Interviewer: Which surface does this antibody Fv cover on the SWIRM domain of Schizosaccharomyces pombe laf2?

The target sequence: LKAEWKGPPLDLSDDPYRDLLHPAELHLASTLRLPCLIYLDNKKRIFAEWHHRRQQGLTFRKTDAQRASRVDVNKASRLWKAFHEVGFFDD

The starting Fv: VH: EVQLVQSGAEVKKPGASVKVSCKASGYTFTDNLMHWVRQAPGQGLEWIGGITPSTGGSVYRRKFQGRVTMTADTSTSTVYMELSSLRSEDTAVYYCARGIDIFDADVWGQGTLVTVSS VL: DVQVTQSPSSLSASVGDRVTITCRSSQSTQSYDGIQLLSWYLHKPGKAPQLLIYEASKRASGVPDRFSGSGSGTDFTLTISSLQPEDFATYYCMQADDTGWTFGQGTKVEIK

Predicted complex (target, then binder):
Amino acid sequence: LKAEWKGPPLDLSDDPYRDLLHPAELHLASTLRLPCLIYLDNKKRIFAEWHHRRQQGLTFRKTDAQRASRVDVNKASRLWKAFHEVGFFDD
Amino acid sequence: EVQLVQSGAEVKKPGASVKVSCKASGYTFTDNLMHWVRQAPGQGLEWIGGITPSTGGSVYRRKFQGRVTMTADTSTSTVYMELSSLRSEDTAVYYCARGIDIFDADVWGQGTLVTVSS
Amino acid sequence: DVQVTQSPSSLSASVGDRVTITCRSSQSTQSYDGIQLLSWYLHKPGKAPQLLIYEASKRASGVPDRFSGSGSGTDFTLTISSLQPEDFATYYCMQADDTGWTFGQGTKVEIK
């Protein structure tokens, strides 16, 4: 899971929910300056939308992830890209 | 249909440990967080903590830190909660609950009564 | 530590009555995006809790229209517009935040 963002990463070392994230996810959330709670919520929203569109035989695009998300559309785009590039939306 | 089925009632002495199981079915086990909540007699609901089944990563309410361990077995779609150093005030019905996300739970197990008595 | 207080602690009402339960949190429930992290649960003796309302005002799947939620910040309300016989239960609000889930003490609704 890789992303780039302007500005410094968010320090998540004291985030009360950090242990619910895989280490790669913690890095992604830190890079995008998302608290762990917000990352988990938006991951769930994006994957729920992907599952819904897959069930209907529809493609899953960056704009679909942006509409499902509750974060900045640029952060939603970076989440989608990070997940897409490692194959999470294949098949 | 989504179901969470918990292990049966337990009677324990103070100082012992209890391990309650919660078997999930009807959904992809690793898609959701699992939470544990308890209710002591005459009391309200109390959150104990939650677990990410795919990694085993867990967070616990501070009150339970050091006494509770949550684990998951993806091969059997089962989450476990172990509470150690039991006291009489740990007598409660313990529920597992599937998280919609970190904020809410939509499906709950039937509950497991744990009685701690001397 | 977050404190979540419901009012009243119990009430008696007749079938058909409008029932209002309030929930007050010592800490704002707003999330990153203005979403209210406050939910309402129904709990009957011998049964598992049931989600009624999430994000302060959204009805969970299968929950009848007579249940509605409102409020923001620290003050929230659950309304049952026309109480039915099956609505005897204890109702809990729950705030999710940095410390986990904090339930209110519960409101027991009894029939007159």
């Amino acid at each position: 899971l890789k992303a780039e963002w302007k500005g410094p990463p968010l320090d998540l070392s004291d985030d009360p929910y950090r242990d619910l994230l895989h280490p790669a996810e913690l890095h992604l959330a830190s890079t995008l300056r998302l608290p762990c709670l917000i990352y988990l919520d938006n991951k769930k929203r994006i994957f729920a939308e992907w599952h819904h569109r897959r069930q209907q035989g529809l493609t899953f695009r960056k704009t679909d992830a942006q509409r499902a998300s509750r974060v900045d559309v640029n952060k939603a785009s970076r989440l989608w890209k990070a997940f897409h590039e490692v194959g999470f939306f294949d098949d | 249909e989504v179901q969470l089925v918990q292990s049966g009632a337990e009677v324990k002495k103070p100082g012992a440990s209890v391990k309650v199981s919660c078997k999930a079915s009807g959904y992809t086990f690793t898609d959701n967080l699992m939470h544990w909540v308890r209710q002591a007699p005459g009391q309200g609901l109390e959150w104990i903590g939650g677990i990410t089944p795919s990694t085993g990563g867990s967070v616990y309410r501070r009150k339970f830190q050091g006494r509770v361990t949550m684990t998951a077995d993806t091969s059997t779609s089962t989450v476990y909660m172990e509470l150690s150093s039991l006291r009489s005030e740990d007598t409660a019905v313990y529920y597992c609950a599937r998280g919609i996300d970190i904020f809410d739970a939509d499906v709950w197990g039937q509950g497991t009564l744990v009685t701690v008595s001397s | 530590d977050v404190q979540v207080t419901q009012s009243p602690s119990s009430l008696s009402a007749s079938v058909g009555d409008r029932v209002t339960i309030t929930c007050r949190s010592s800490q704002s429930t707003q999330s990153y995006d203005g979403i209210q992290l406050l939910s309402w649960y129904l709990h009957k003796p011998g049964k598992a809790p049931q989600l009624l309302i999430y994000e302060a005002s959204k009805r969970a799947s299968g929950v009848p229209d007579r249940f509605s939620g409102s409020g923001s910040g620290t003050d929230f309300t659950l309304t049952i517009s026309s109480l039915q016989p099956e609505d005897f239960a204890t109702y809990y609000c729950m705030q999710a935040d940095d410390t986990g889930w904090t339930f209110g003490q519960g409101t027991k609704v009894e029939i007159k």

Designer: It covers a hydrophobic patch formed by target Tyr17, Leu20, Leu37 and Ile38, beside a charged area around Asp41, Arg45 and Arg70. All structures here are predicted, and every binding verdict is computed from them, not measured. Numbering runs sequentially along each chain. Binder residues are marked heavy or light; the others are the target's.

Interviewer: With the starting design as the reference, what does heavy G57H/F103Q do?

Designer: Computed binding goes down. Heavy Phe103 rests against Leu37 and Asp41 in the reference, and heavy Gly57 grazes Asp19 and Leu20. Losing the ring or crowding the glycine site could be responsible, but the mutant's placement is too uncertain to tell.

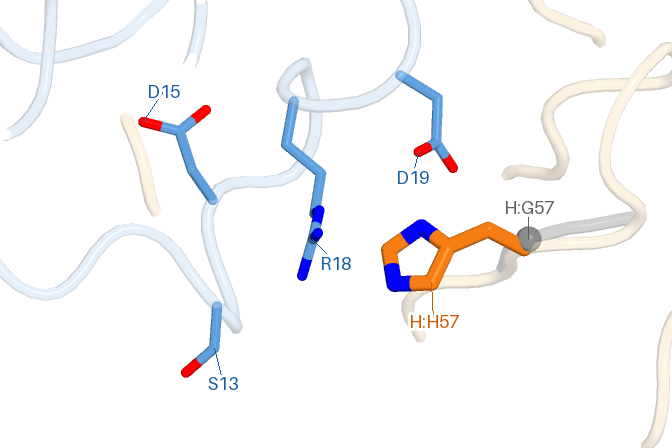
Heavy G57H near target Arg18 and Asp19, with the old binder overlaid on the new pose, the old residue gray, the new orange and the target's blue. The close-ups each come from a single predicted structure, whose polar contacts are dashed; the text counts only contacts that most of the models share.

Interviewer: What about heavy T55N/S58T with light A96V/D98N?

Designer: That ranks better and becomes the reference. Heavy Thr55 leans on His22, whereas asparagine there hydrogen-bonds to the Leu20 backbone. Light Val96 just reaches Tyr17 and Leu37, while heavy Thr58 and light Asn98 stay peripheral. The new hydrogen bond plausibly helps, though no mutation is isolated.

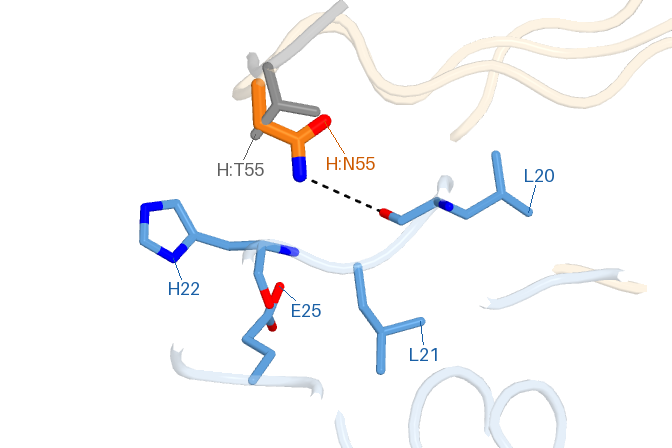
Heavy T55N beside target Leu20, Leu21 and His22.

Interviewer: How does heavy G57S/F103Y with light E55W fare?

Designer: It brings a large predicted loss, with no reliable pose to inspect. Tryptophan cannot replace the salt bridge from light Glu55 to Arg45. Heavy Gly57 and Phe103 again change together, so either may be sensitive.

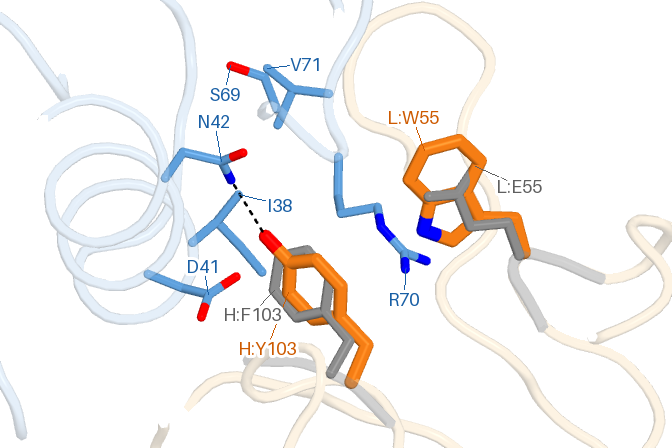
Heavy F103Y and light E55W near target Asp41 and Arg70, with the old binder overlaid.

Interviewer: And heavy T52S/I100E with light Y32S?

Designer: Computed binding holds level, so the reference stays. Heavy Ser52 loses the hydrogen bond to the Leu20 backbone, and light Ser32 gives up packing against Ile38 and Val71. New contacts from light Asp33 to Val71 and light Asn98 to Pro16 may compensate. Heavy position 100 bonds to Lys44 through its backbone with either side chain.

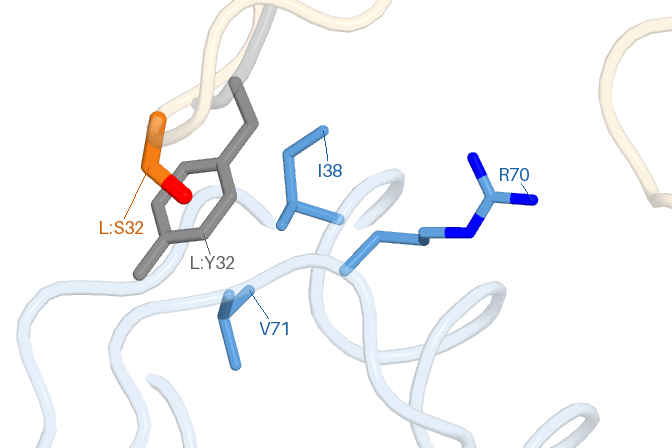
Light Y32S by target Ile38, Arg70 and Val71, with the old binder overlaid.

Interviewer: What comes of heavy T52N with light Q30F/D97S?

Designer: A predicted gain, and these mutations carry forward. Light Gln30 only brushes Leu37, but phenylalanine settles against Leu37 and Ile38. Heavy Asn52 and light Ser97 preserve the hydrogen bonds to Leu20 and Tyr17, although heavy Leu33 slips off Leu20. Covering hydrophobic side chains with a ring is a reasonable explanation.

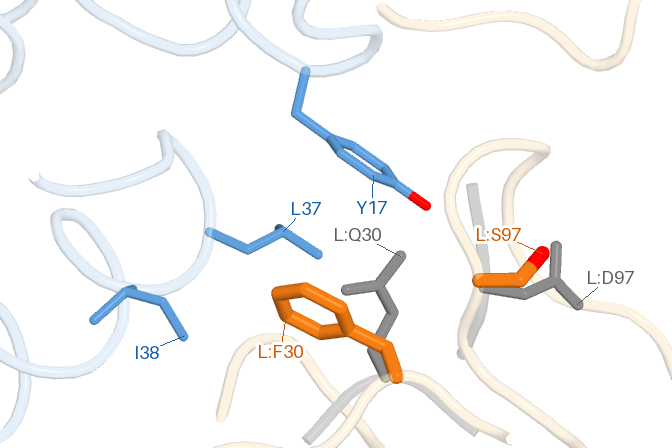
Light Q30F/D97S with target Tyr17, Leu37 and Ile38.

Interviewer: Where does heavy G50I with light Y32F rank?

Designer: Better, making it the new reference. Heavy Ile50 presses against Leu20, which glycine hardly reaches. Without its hydroxyl, the ring at light position 32 keeps Ile38 and trades Val71 for Arg70. The added nonpolar contact may outweigh the loss of the salt bridge between light Glu55 and Arg45.

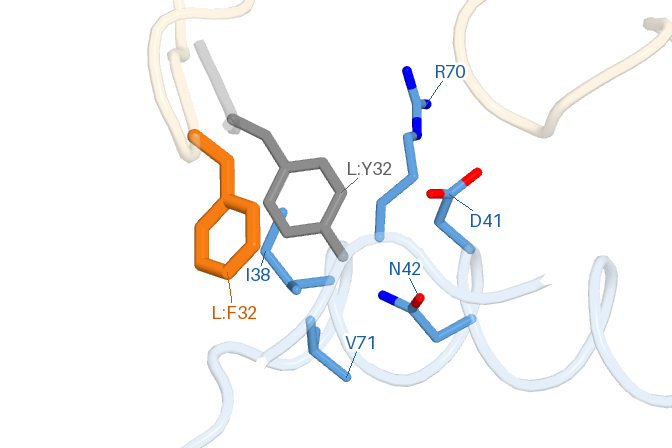
Light Y32F among target Ile38, Arg70 and Val71.

Interviewer: What happens with heavy N55I/T58A and light F32Y/S97D?

Designer: The ranking hardly moves, and they are not kept. Heavy Ile55 exchanges the hydrogen bond for packing along Leu20, Leu21 and His22, possibly an even trade. Light Tyr32 returns from Arg70 to Val71, light Asp97 keeps its backbone bond to Tyr17, and heavy Ala58 remains marginal.

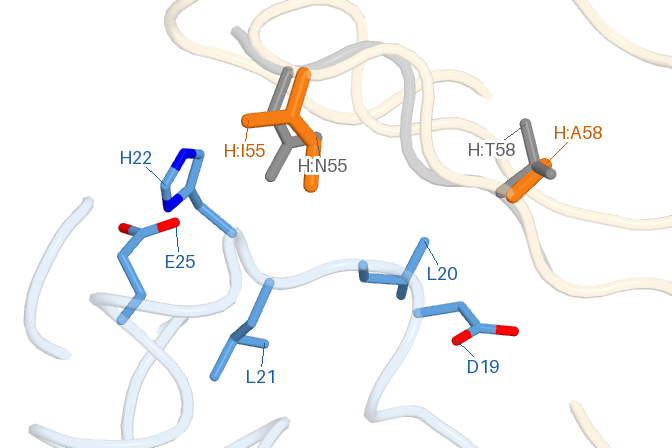
Heavy N55I/T58A alongside target Asp19, Leu20, Leu21 and His22.

Interviewer: And the trial of heavy I100E/I102P with light F32Y?

Designer: Predicted binding is about the same, leaving the reference in place. Heavy Ile102 touches Leu37, Leu40 and Asp41, while proline retains only Asp41. Heavy Glu100 keeps the backbone bond to Lys44. Light Tyr32 and Ile35 leave Arg70, but light Tyr32 and Phe30 reach Pro35, perhaps making up the difference.

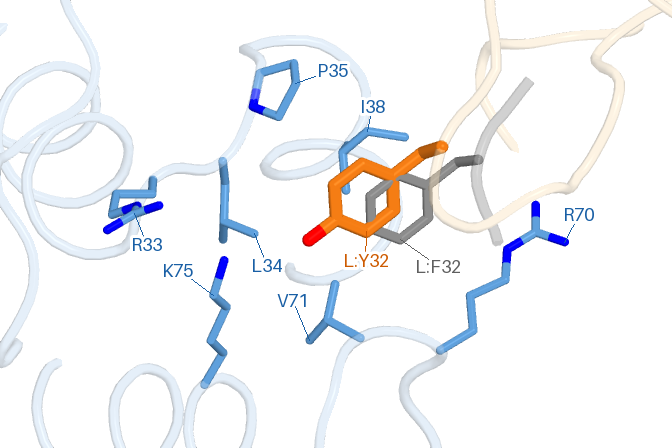
Light F32Y near target Pro35, Ile38, Arg70 and Val71.

Interviewer: What does heavy N32H/N55I with light T99R do?

Designer: It is predicted to weaken binding. Heavy His32 gains a hydrogen bond to Lys44, heavy Ile55 again swaps its bond for packing, and light position 99 still only skims Tyr17. Elsewhere, heavy Ile102 loses Leu37, and light Trp101 loses Tyr17 and Leu37. Loosening that hydrophobic center may cost more than the new contacts return.

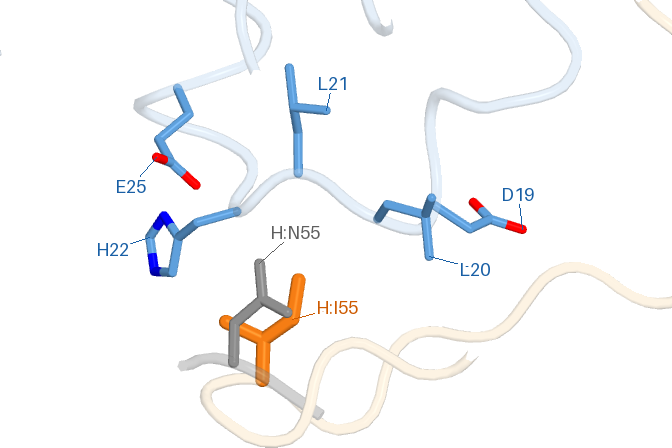
Heavy N55I beside target Leu20, Leu21 and His22.

Interviewer: How about heavy D31Y/T58Y with light G100V?

Designer: Computed binding goes down sharply. In the reference, heavy Asp31 hydrogen-bonds to His51, the backbone of light Gly100 bonds to Tyr17, and heavy Thr58 lies at the rim. Every replacement adds bulk, which may not fit, but the modelled pose is too doubtful to show a cause.

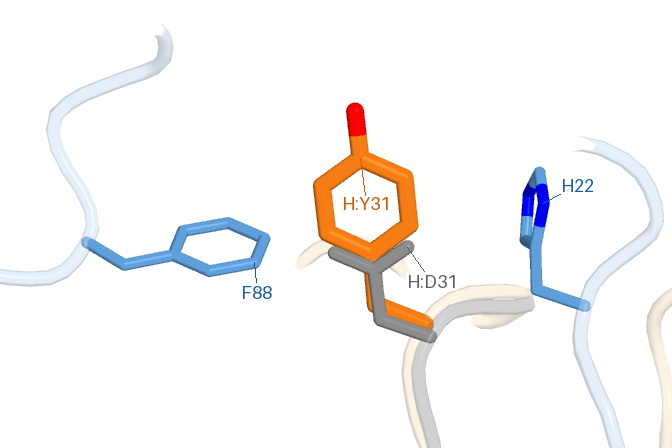
Heavy D31Y near target His22 and Phe88, with the old binder overlaid.

Interviewer: What follows from heavy S54D/G99A/D101T?

Designer: No clear predicted change, so the reference stands. Heavy Asp54 makes a new salt bridge to Lys43, and heavy Ala99, like glycine, scarcely meets Lys44. Heavy Thr101 removes a negative charge near Asp41 but also a salt bridge to Arg70. With heavy Ile102 and light Phe30 leaving Leu37, the gains and losses may cancel.

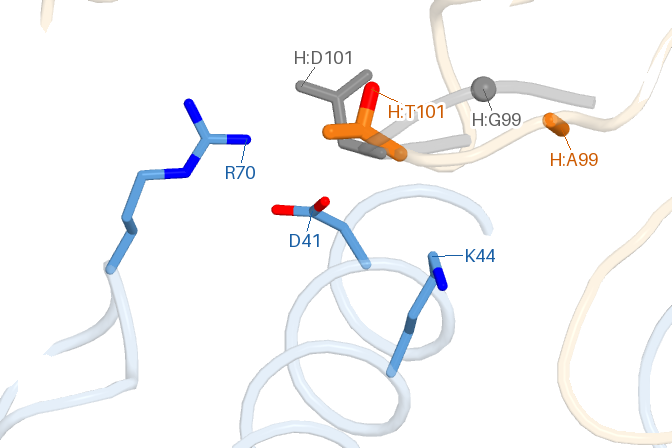
Heavy G99A/D101T with target Asp41, Lys44 and Arg70.

Interviewer: And heavy N32H/I102P?

Designer: It ranks level with the reference and is set aside. Heavy His32 lies more closely against Lys44, while heavy Pro102 keeps Leu40 and Asp41 but loses Leu37. The backbone bond from heavy Ile100 to Lys44 also goes. Both mutated positions seem tolerant.

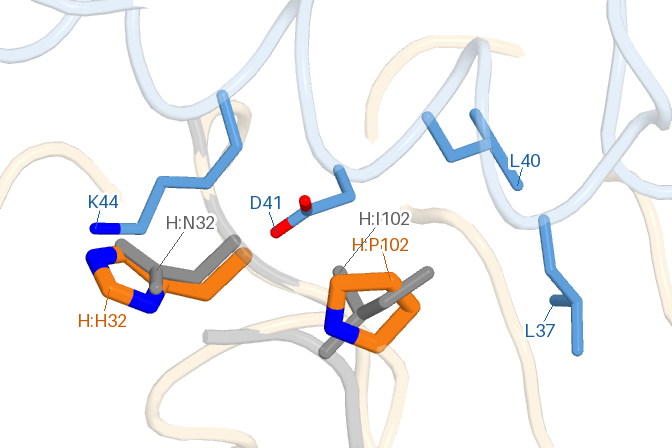
Heavy N32H/I102P by target Leu37, Leu40, Asp41 and Lys44.

Interviewer: How does heavy D31Q/I102L with light G100H compare?

Designer: It ranks far worse. Heavy Gln31 loses the His51 hydrogen bond, heavy Leu102 shifts from Leu37 toward Lys44, and light Trp101 also leaves Leu37. Light His100 keeps the backbone bond to Tyr17. Heavy Asp31 and light Gly100 have now changed together in two large predicted losses, so suspicion falls on both.

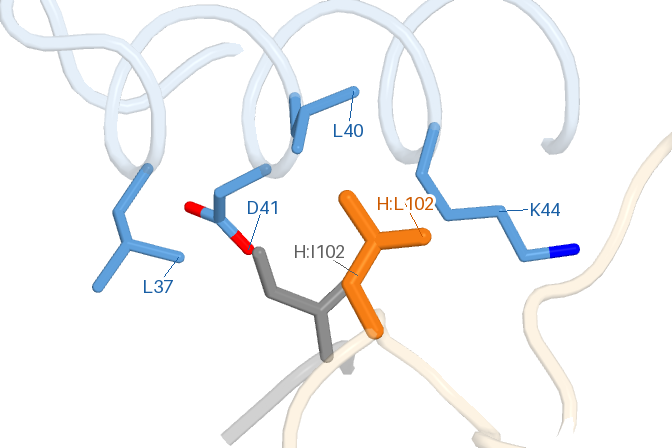
Heavy I102L among target Leu37, Leu40, Asp41 and Lys44.

Interviewer: What about heavy D31S/N32Y with light F32Y/I35Y?

Designer: Computed binding is essentially unchanged, as is the reference. Heavy Tyr32 lies against Lys44, light Tyr32 trades Arg70 for Pro35 and Val71, and light Tyr35 adds hydrogen bonds to Asp41 and Asn42. Heavy Ser31 loses His51, which points toward light Gly100 as the sensitive site earlier, although the new contacts could mask a cost here.

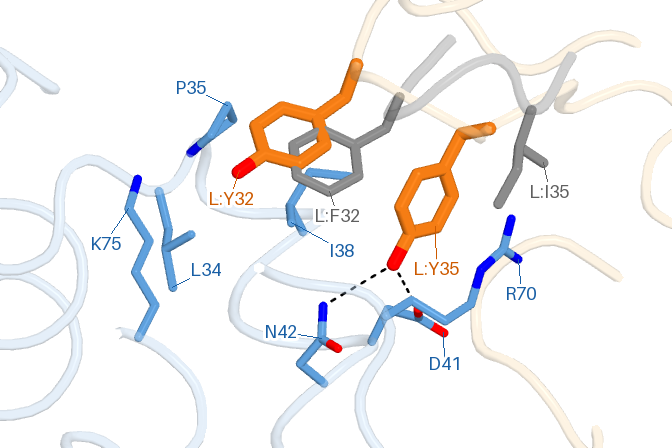
Light F32Y/I35Y near target Pro35, Ile38, Asp41, Asn42 and Arg70.

Interviewer: And light F32Y/W101F?

Designer: Neither a predicted gain nor a loss, and it is not kept. Light Tyr32 now hydrogen-bonds to Asp41 and Asn42, while the smaller light Phe101 holds Tyr17 but no longer reaches Leu37. Light Glu55 loses its salt bridge to Arg70. These changes may balance.

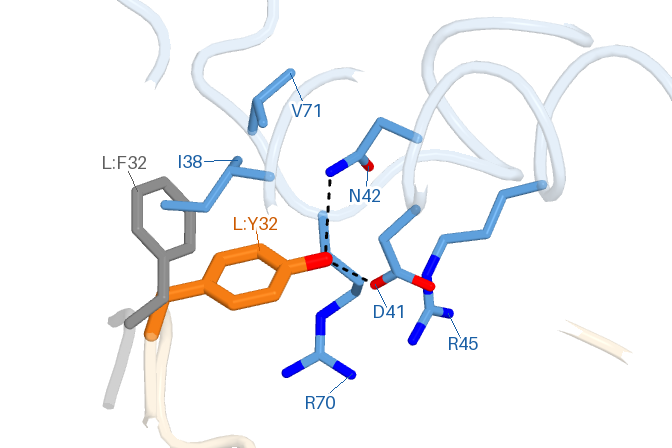
Light F32Y beside target Ile38, Asp41, Asn42 and Arg70.

Interviewer: Which design ranks best overall?

Designer: The one carrying heavy G50I/T52N/T55N/S58T and light Q30F/Y32F/A96V/D97S/D98N. It ranks far better than the start, and its interface is predicted with confidence.

Its sequence: VH: EVQLVQSGAEVKKPGASVKVSCKASGYTFTDNLMHWVRQAPGQGLEWIGIINPSNGGTVYRRKFQGRVTMTADTSTSTVYMELSSLRSEDTAVYYCARGIDIFDADVWGQGTLVTVSS VL: DVQVTQSPSSLSASVGDRVTITCRSSQSTFSFDGIQLLSWYLHKPGKAPQLLIYEASKRASGVPDRFSGSGSGTDFTLTISSLQPEDFATYYCMQVSNTGWTFGQGTKVEIK

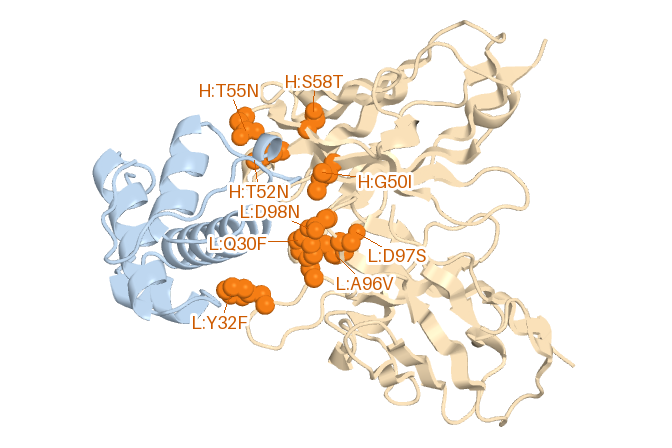
The final complex, with the target pale blue, the binder pale orange and side chains that differ from the start as orange spheres.

Interviewer: What does this target want from a binder?

Designer: The predictions favor nonpolar cover for its hydrophobic patch: heavy Ile50 and Val59 on Leu20, light Phe30 and Trp101 on Tyr17 and Leu37, heavy Ile102 and Phe103 on Leu37, and light Phe32 on Ile38. Around that, they favor short polar side chains, heavy Asn52 and Asn55, bonding to the Leu20 backbone, while the backbones of light Ser97 and Gly100 hold Tyr17. Extra polar contacts in the charged area bring no clear predicted gain.

They argue against bulk at light Gly100, replacing heavy Gly57 and Phe103 together, and possibly tryptophan in place of light Glu55. Because the mutations come in groups, each single-position preference remains an inference.